# A minibinder against a hydrogenase maturation protease

The target is the hydrogenase maturation protease of Prochlorothrix hollandica.

Target sequence: MGKTLGKTLIIGYGNTLRQDDGVGYGMAETVAEWGLPGVTCRSVHQLTPDLALLLVEVEQVIFIDVFRWQGEPGDRPSYRVEPVAVGGTRNPVGHSCNPRSILALGRSLFGATCTATWLLIPGQDFGFGETLSPLTIAAQAEALAYLNAILIPDAPS

Starting binder sequence: MTLEEQALRALAKKVIREHADGNPRAVFRQKLSKGTYAKNPELLEEAFDIFDEALEEYRRANQ

Here is the predicted structure of the unmutated complex.
Amino acid sequence: MGKTLGKTLIIGYGNTLRQDDGVGYGMAETVAEWGLPGVTCRSVHQLTPDLALLLVEVEQVIFIDVFRWQGEPGDRPSYRVEPVAVGGTRNPVGHSCNPRSILALGRSLFGATCTATWLLIPGQDFGFGETLSPLTIAAQAEALAYLNAILIPDAPS
Amino acid sequence: MTLEEQALRALAKKVIREHADGNPRAVFRQKLSKGTYAKNPELLEEAFDIFDEALEEYRRANQ
């Protein structure tokens, strides 16, 4: 009998030609290079409904995206980890295809039972270009360390 | 086209490619069996209309 226990899907998305908006895409590429068994990665420029098909084969999905840092005086922004819940009001751009809709499609059409998590990286610069801001580079490094810790069970001591 | 229709079309294309020499219609039905479409005959009929269109496209492209 085949097992899917422990399988994780990483979906990193964003526009790699809009500076920090590409961080999710790039992080998924970096995690893919780790070559971890049981971890499948997808880097896409935008979320599409067909991604819901991938949810039935995994126990968890992690969506990696950027959020616009609004800059509080004295704050040092870091990544955020939030659950994806069906039916919430969290749709920051009004786009119909987001992590919530993909999770809902997977559940309603295909009976997916995976958990879903949003890994959000603070972004500062969104102009034309492929270069991440220093703020986003630093947050990305912290988020990659987090992913390493949760995806690789035997950390060196 | 709704997000549901887009997802169903993607599933149909995948199943047809992977099971072209077998019974892709049966596999498509099985993939929907745990979802809400399987409980609604009109929605299931719509899903199979999408499947049939995708199958026709596949056969034309591979003849």
């Amino acid at each position: 009998m085949g097992k899917t226990l422990g399988k994780t899907l990483i979906i990193g998305y964003g526009n790699t030609l809009r500076q920090d908006d590409g961080v999710g895409y790039g992080m998924a590429e970096t995690v893919a290079e780790w070559g971890l068994p049981g971890v499948t990665c997808r880097s896409v420029h935008q979320l599409t409904p067909d991604l819901a098909l991938l949810l039935v084969e995994v126990e968890q999905v992690i969506f990696i995206d950027v959020f616009r840092w609004q800059g509080e005086p004295g704050d040092r922004p870091s990544y955020r980890v939030e659950p994806v819940a069906v039916g919430g009001t969290r749709n920051p751009v009004g786009h119909s295809c987001n992590p919530r809709s993909i999770l809902a499609l997977g559940r309603s059409l295909f009976g997916a039972t995976c958990t879903a998590t949003w890994l959000l990286i603070p972004g500062q610069d969104f102009g034309f270009g492929e270069t991440l801001s220093p703020l986003t580079i630093a947050a990305q490094a912290e988020a990659l360390a987090y992913l390493n810790a949760i995806l690789i069970p035997d950390a060196p001591s | 086209m709704t997000l549901e229709e887009q997802a169903l079309r993607a599933l149909a294309k995948k199943v047809i490619r992977e099971h072209a020499d077998g019974n892709p219609r049966a596999v498509f039905r099985q993939k929907l069996s745990k979802g809400t479409y399987a409980k609604n005959p009109e929605l299931l009929e719509e899903a199979f209309d999408i499947f049939d269109e995708a199958l026709e496209e596949y056969r034309r492209a591979n003849q």

Every complex described here is a computer model, and every binding outcome is a prediction drawn from those models, with nothing measured.

## The binder's first helix and its surroundings

Trial 1 makes the substitution Ala7→Ile in the binder's first helix, where alanine rests against the target's Pro49. Where does this variant land relative to the current lead, our starting design?

Prediction: Far below it. The model cannot place the binder with confidence. Alanine probably lets the helix lie close to the proline ring, leaving little room for a branched side chain.

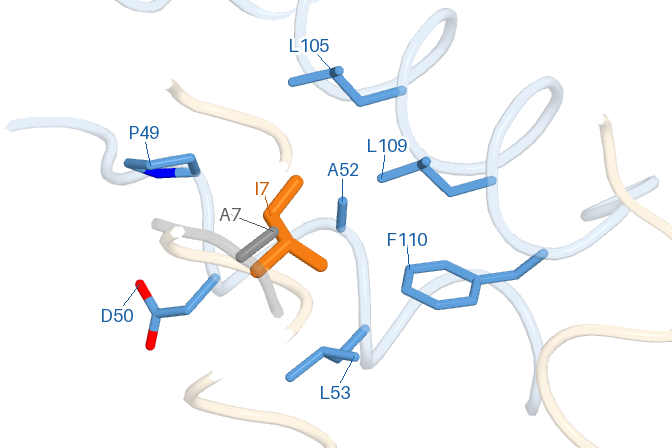
Ala7→Ile near target Pro49, Leu105 and Phe110, with the old side chain gray, the new one orange and target residues blue. Here and below, any dashes link polar atoms that lie close in one sampled model; the text counts only contacts that most of the models share.

Trial 2 combines Leu8→Pro with Lys31→Phe. The binder's Leu8 leans on target Leu109, while Lys31, in helix 2, only grazes target Leu109 and Phe110. Is the effect on affinity positive, negative or null?

Prediction: Strongly negative, with no reliable bound arrangement. Proline lacks the backbone NH that a helix needs and is the natural suspect, but the pairing keeps us from separating the two effects.

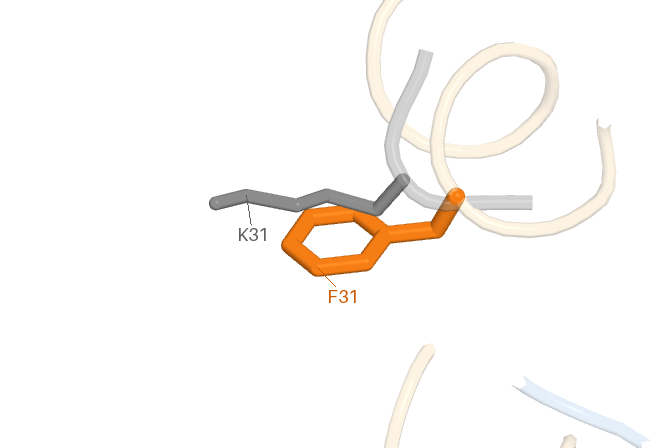
Lys31→Phe, with no target residue near enough to be drawn.

Trial 3 tries Ala7→Ser, adding a hydroxyl to the methyl group that meets target Pro49. Does binding survive intact?

Prediction: No, it weakens. Serine still touches Pro49 and hydrogen-bonds to its backbone, but binder Leu3 loses contact with target Ser96. The new bond may not repay the cost of taking a hydroxyl out of water, and serine also favors helices less than alanine does.

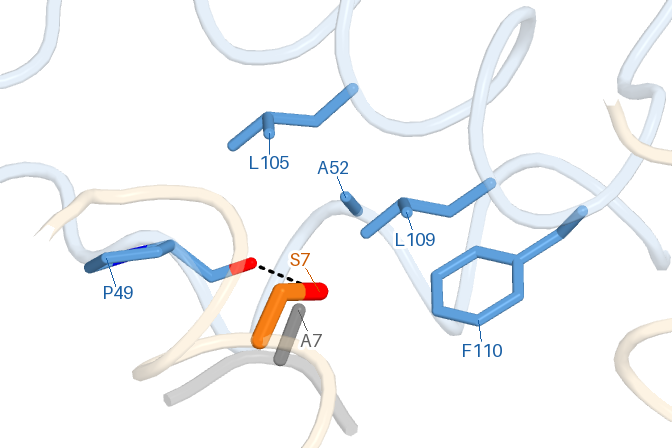
Ala7→Ser beside target Pro49, Ala52 and Leu105.

Trial 4 makes Leu8→Phe, exchanging the binder leucine that contacts target Leu109 for an aromatic ring. Where does the variant land against the current lead?

Prediction: Below it. The ring still meets Leu109, but binder Ala7 trades target Pro49 for Phe110. That suggests the extra bulk nudges the helix out of its seat.

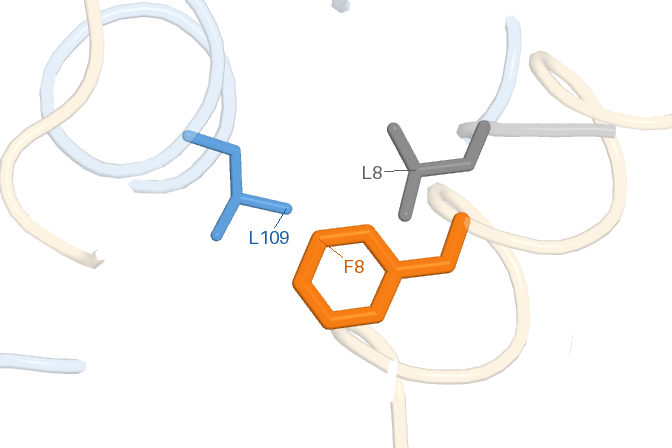
Leu8→Phe beside target Leu109.

Trial 5 makes Ala10→Arg, where the binder's alanine lies against the target's acidic Asp50. Is the effect on affinity positive, negative or null?

Prediction: Negative. Arginine forms a salt bridge with Asp50, yet neighboring binder Leu11 loses target Leu53. A charge pair that competes with water may be worth less than the hydrophobic contact given up.

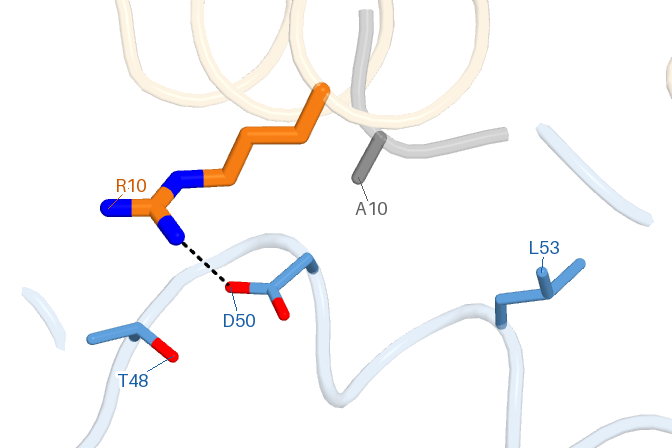
Ala10→Arg with target Thr48, Asp50 and Leu53.

## The binder's N-terminal end and the loop after helix 2

Trial 6 pairs Leu3→Val with Thr36→Gln. Binder Leu3 nestles among target Pro49, Ser96, Cys97 and Leu105. Thr36, in the binder's loop, hydrogen-bonds to the backbone of target Ser108 through both its own backbone and its hydroxyl. Does binding survive intact?

Prediction: No, it weakens greatly. Valine keeps only Leu105, and glutamine keeps only the bond between backbones. Valine may be too short to span its site, though either substitution could contribute.

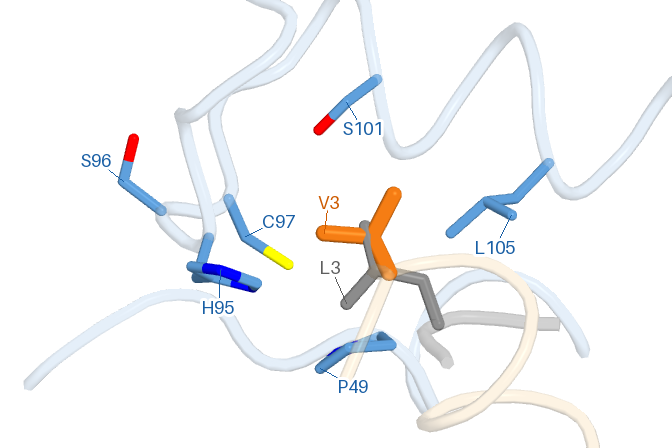
Leu3→Val among target Pro49, Ser96, Cys97 and Leu105.

Trial 7 changes the binder's loop alone with Thr36→Trp, replacing the threonine bonded to target Ser108. Where does this variant land?

Prediction: Below the current lead. The bond between backbones persists, but the side-chain bond goes. Binder Tyr37 loses target Leu109 and binder Leu3 loses target Ser96, while binder Ala7 gains target Phe110. The large indole seems to disturb the fit without finding a partner of its own.

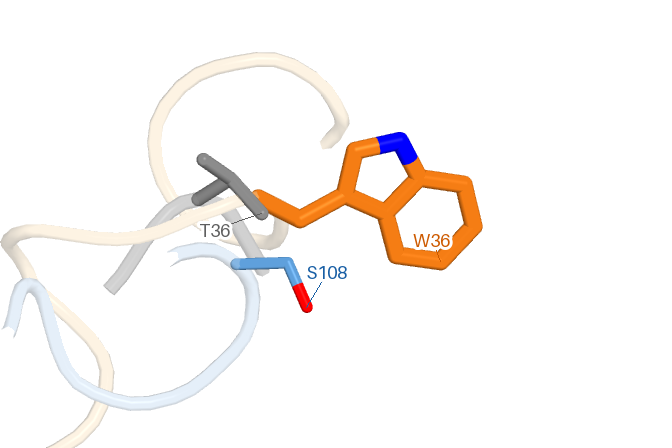
Thr36→Trp beside target Ser108.

Trial 8 combines Leu3→Trp with Leu32→His. Binder Leu3 sits between target Pro49, Ser96, Cys97 and Leu105, and Leu32 in helix 2 presses against target Phe110. Is the effect on affinity positive, negative or null?

Prediction: Strongly negative, and the model finds no convincing way to dock the binder. Tryptophan may overfill its site, or polar histidine may be a poor partner for Phe110. We cannot tell which matters more.

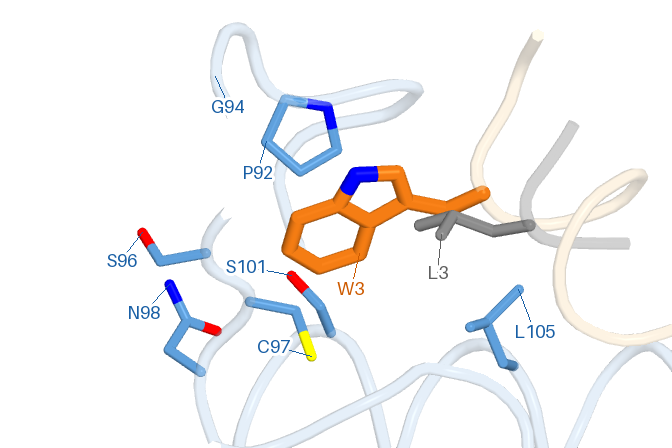
Leu3→Trp near target Gly94, Ser96, Cys97 and Leu105.

Trial 9 makes Leu3→Phe and Glu4→Gln. Both original binder residues touch target Leu105, and Leu3 also reaches Pro49, Ser96 and Cys97. Does binding survive intact?

Prediction: No, it weakens. Phenylalanine keeps leucine's partners and adds target Ser101, while glutamine stays on Leu105. The contacts offer no explanation, so touching more of the target is evidently no guarantee.

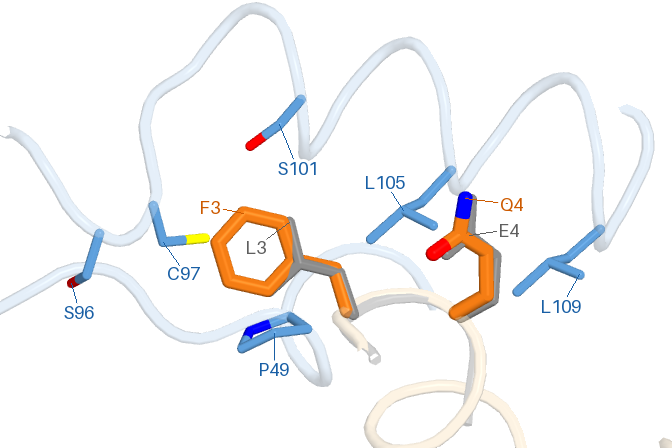
Leu3→Phe and Glu4→Gln near target Pro49, Ser101 and Leu105.

## Around the target helix bearing Leu105 and Leu109

Trial 10 makes Leu43→Phe in the binder's third helix, where leucine has no lasting contact with the target. Where does the variant land relative to the current lead?

Prediction: Above it, so it becomes the current lead. The ring reaches target Leu109. Binder Tyr37 now lies against target Ser108 with a bond between their backbones, and binder Ala7 gains target Phe110. Meanwhile binder Thr36 loses its side-chain bond and Leu3 loses target Ser96. The longer hydrophobic side chain probably closes a gap over Leu109.

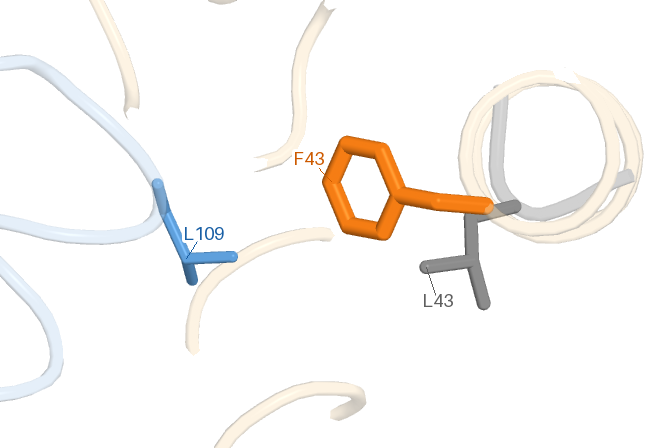
Leu43→Phe beside target Leu109.

Trial 11 adds Leu3→Ile and Thr36→Asp. In the current lead, Leu3 touches target Pro49 and Cys97, and Thr36 holds target Ser108 backbone to backbone. Is the effect on affinity positive, negative or null?

Prediction: Positive, and both substitutions are carried forward. Isoleucine contacts Pro49 and Leu105, and its backbone bonds to that of Gly94 in a target loop. Aspartate keeps the Ser108 bond and also rests against that residue, though binder Tyr37 loses its own bond there. Either site could account for the gain.

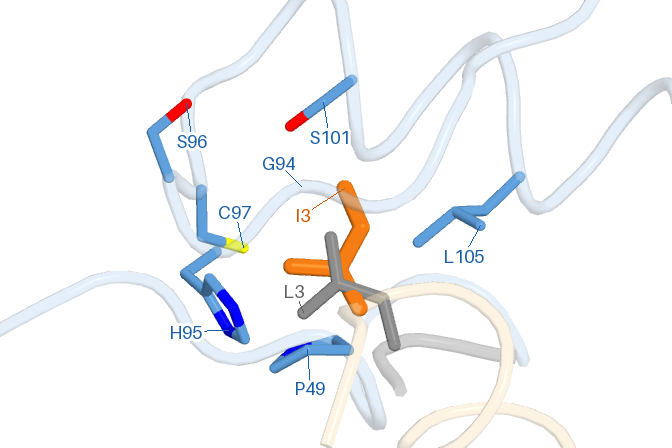
Leu3→Ile among target Pro49, Gly94, His95 and Leu105.

Trial 12 pairs Ala7→Leu with Gly35→Arg. Binder Ala7 now touches target Pro49 and Phe110, while Gly35 in the loop skims the target from Arg107 to Gly111. Does binding survive intact?

Prediction: No, it weakens drastically, and no dependable complex emerges. Crowding at position 7 would agree with the isoleucine result, but the loop may also need glycine's flexibility.

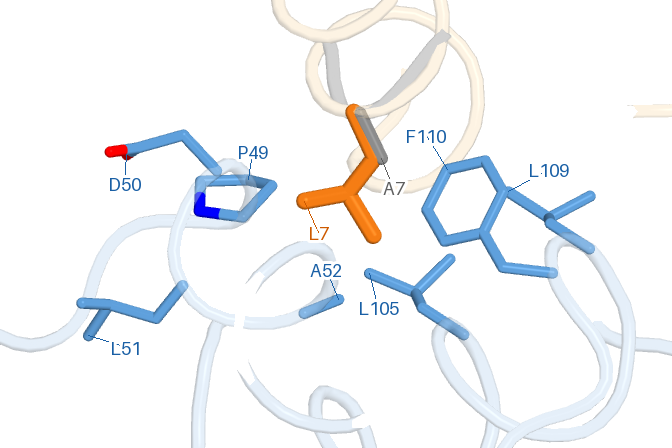
Ala7→Leu, with the variant laid onto the earlier design's pose, near target Pro49, Leu105 and Phe110.

## The ends of the binding face

Trial 13 makes Glu4→Asp, shortening a binder side chain that just brushes target Leu105 and Leu109. Where does the variant land against the current lead?

Prediction: Far below it. Aspartate contacts Leu105. In the binder's loop, Tyr37 regains its backbone bond to target Ser108 and Asp36 stops resting against that residue. These shifts hardly explain so large a drop. Aspartate is a poorer helix former, and it may hold its charge too near the leucine.

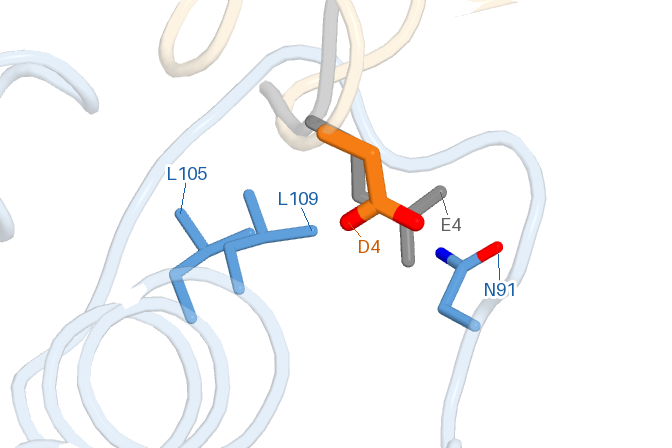
Glu4→Asp with target Asn91, Leu105 and Leu109.

Trial 14 makes Gln6→Val, where the binder's glutamine lies along target Pro49. Is the effect on affinity positive, negative or null?

Prediction: Strongly negative. Valine still touches Pro49, and the loop contacts shift just as in the previous trial. Again the contacts say little, but valine branches next to the backbone and may unsettle the helix.

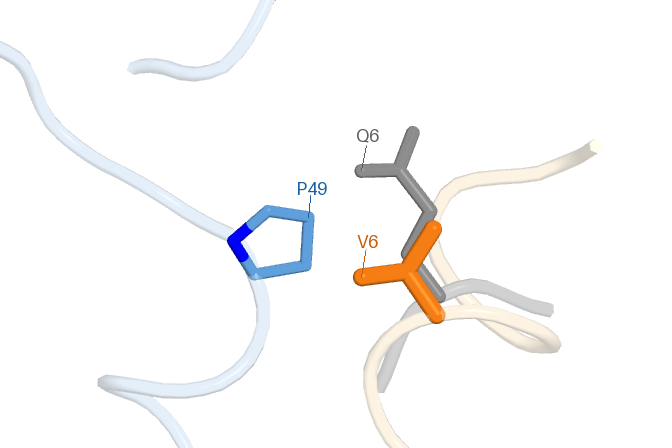
Gln6→Val beside target Pro49.

Trial 15 makes Tyr37→Arg in the binder's loop, where tyrosine lies over target Ser108 and Leu109. Does binding survive intact?

Prediction: Yes, and it improves, giving a new current lead. Arginine keeps both contacts and bonds backbone to backbone with Ser108, while binder Asp36 no longer rests against that residue. Its flexible stem may cover Leu109 while leaving the charge in water. The backbone bond alone is an unlikely explanation, since it also appears in the two preceding variants.

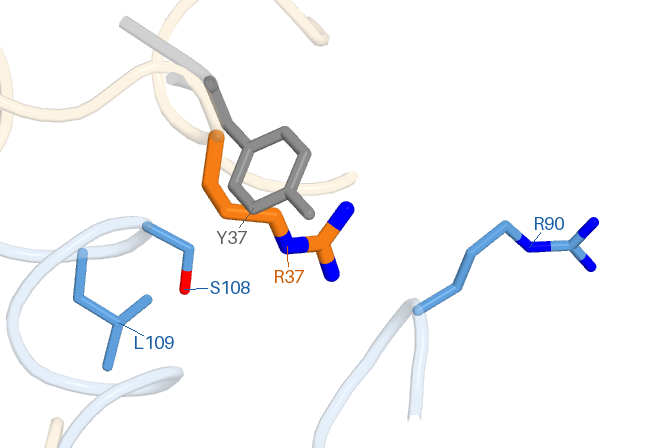
Tyr37→Arg with target Arg90, Ser108 and Leu109.

Trial 16 makes Ile3→Gln. The binder's isoleucine touches target Pro49, Gly94, His95 and Leu105, with a backbone bond to Gly94. Where does the variant land?

Prediction: About on par, so the current lead keeps isoleucine. Glutamine contacts target Pro49 and Cys97, and hydrogen-bonds to Ser101 and the backbone of His95. These polar interactions plausibly make up for the lost Leu105 contact and Gly94 bond.

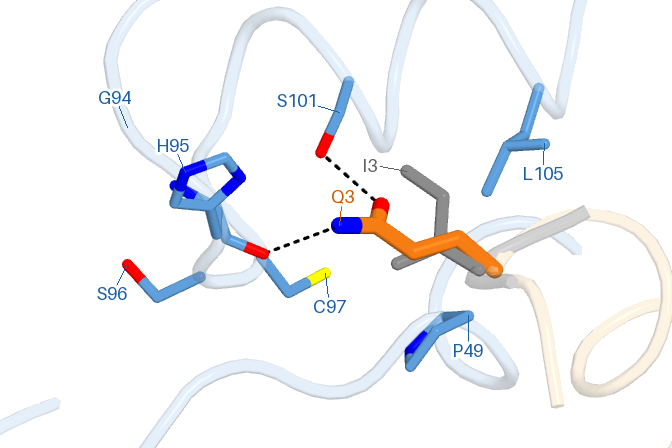
Ile3→Gln among target Pro49, His95, Cys97 and Ser101.

Trial 17 combines Ile3→Leu with Glu56→Arg. Binder Ile3 bridges target Pro49, Leu105 and the Gly94–His95 loop, while Glu56 in helix 3 makes no consistent target contact. Is the effect on affinity positive, negative or null?

Prediction: Essentially null, and neither substitution is kept. Leucine touches target Pro49 and Cys97, and arginine stays clear of the target. Unless the two effects cancel, position 3 seems to accept either isomer.

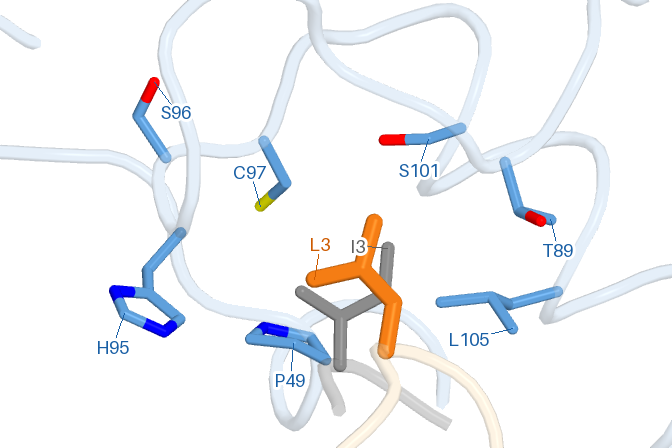
Ile3→Leu among target Pro49, Ser96, Cys97 and Leu105.

## What this target wants from a binder

The best design is that of trial 15, carrying Leu3→Ile, Thr36→Asp, Tyr37→Arg and Leu43→Phe. Its interface is modeled with confidence, and it is predicted to bind far better than the starting design.

Final binder sequence: MTIEEQALRALAKKVIREHADGNPRAVFRQKLSKGDRAKNPEFLEEAFDIFDEALEEYRRANQ

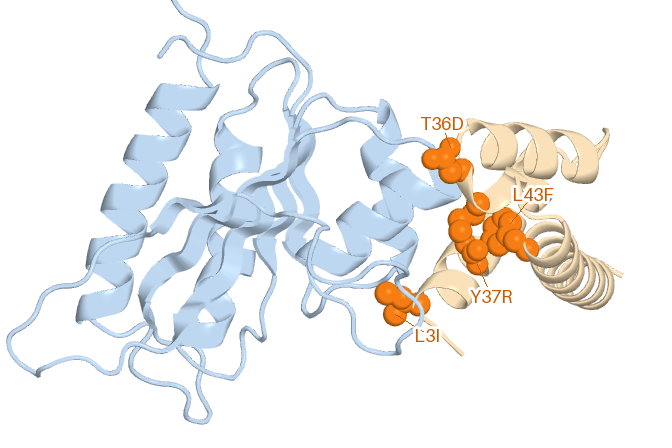
The final complex, with the target pale blue, the binder pale orange and the side chains that differ from the start as orange spheres.

The predictions favor hydrophobic cover for the target's Pro49, Leu53, Leu105, Leu109 and Phe110. The binder's first helix supplies much of it, with a small alanine at position 7 against Pro49, Leu8 on Leu109, and Leu11 on Leu53 and Phe110. Binder Leu32 also covers Phe110, and a phenylalanine at position 43 extends the cover over Leu109.

At the edges, the models favor backbone hydrogen bonds, from binder Ile3 to target Gly94 and from binder Asp36 and Arg37 to target Ser108. Position 3 suits a medium-sized side chain, with glutamine and apparently leucine doing about as well as isoleucine. Position 37 prefers arginine to tyrosine, and Glu4, Gln6 and Ala10 each do better than the replacements tried.

The predictions argue against larger or polar residues at binder position 7, bulky rings at 8 and 36, and poor helix formers in the first helix. Aromatics at position 3 also fare badly, though only tried alongside other changes. Finally, they give little reason to add a salt bridge or hydrogen bond at the expense of close hydrophobic packing.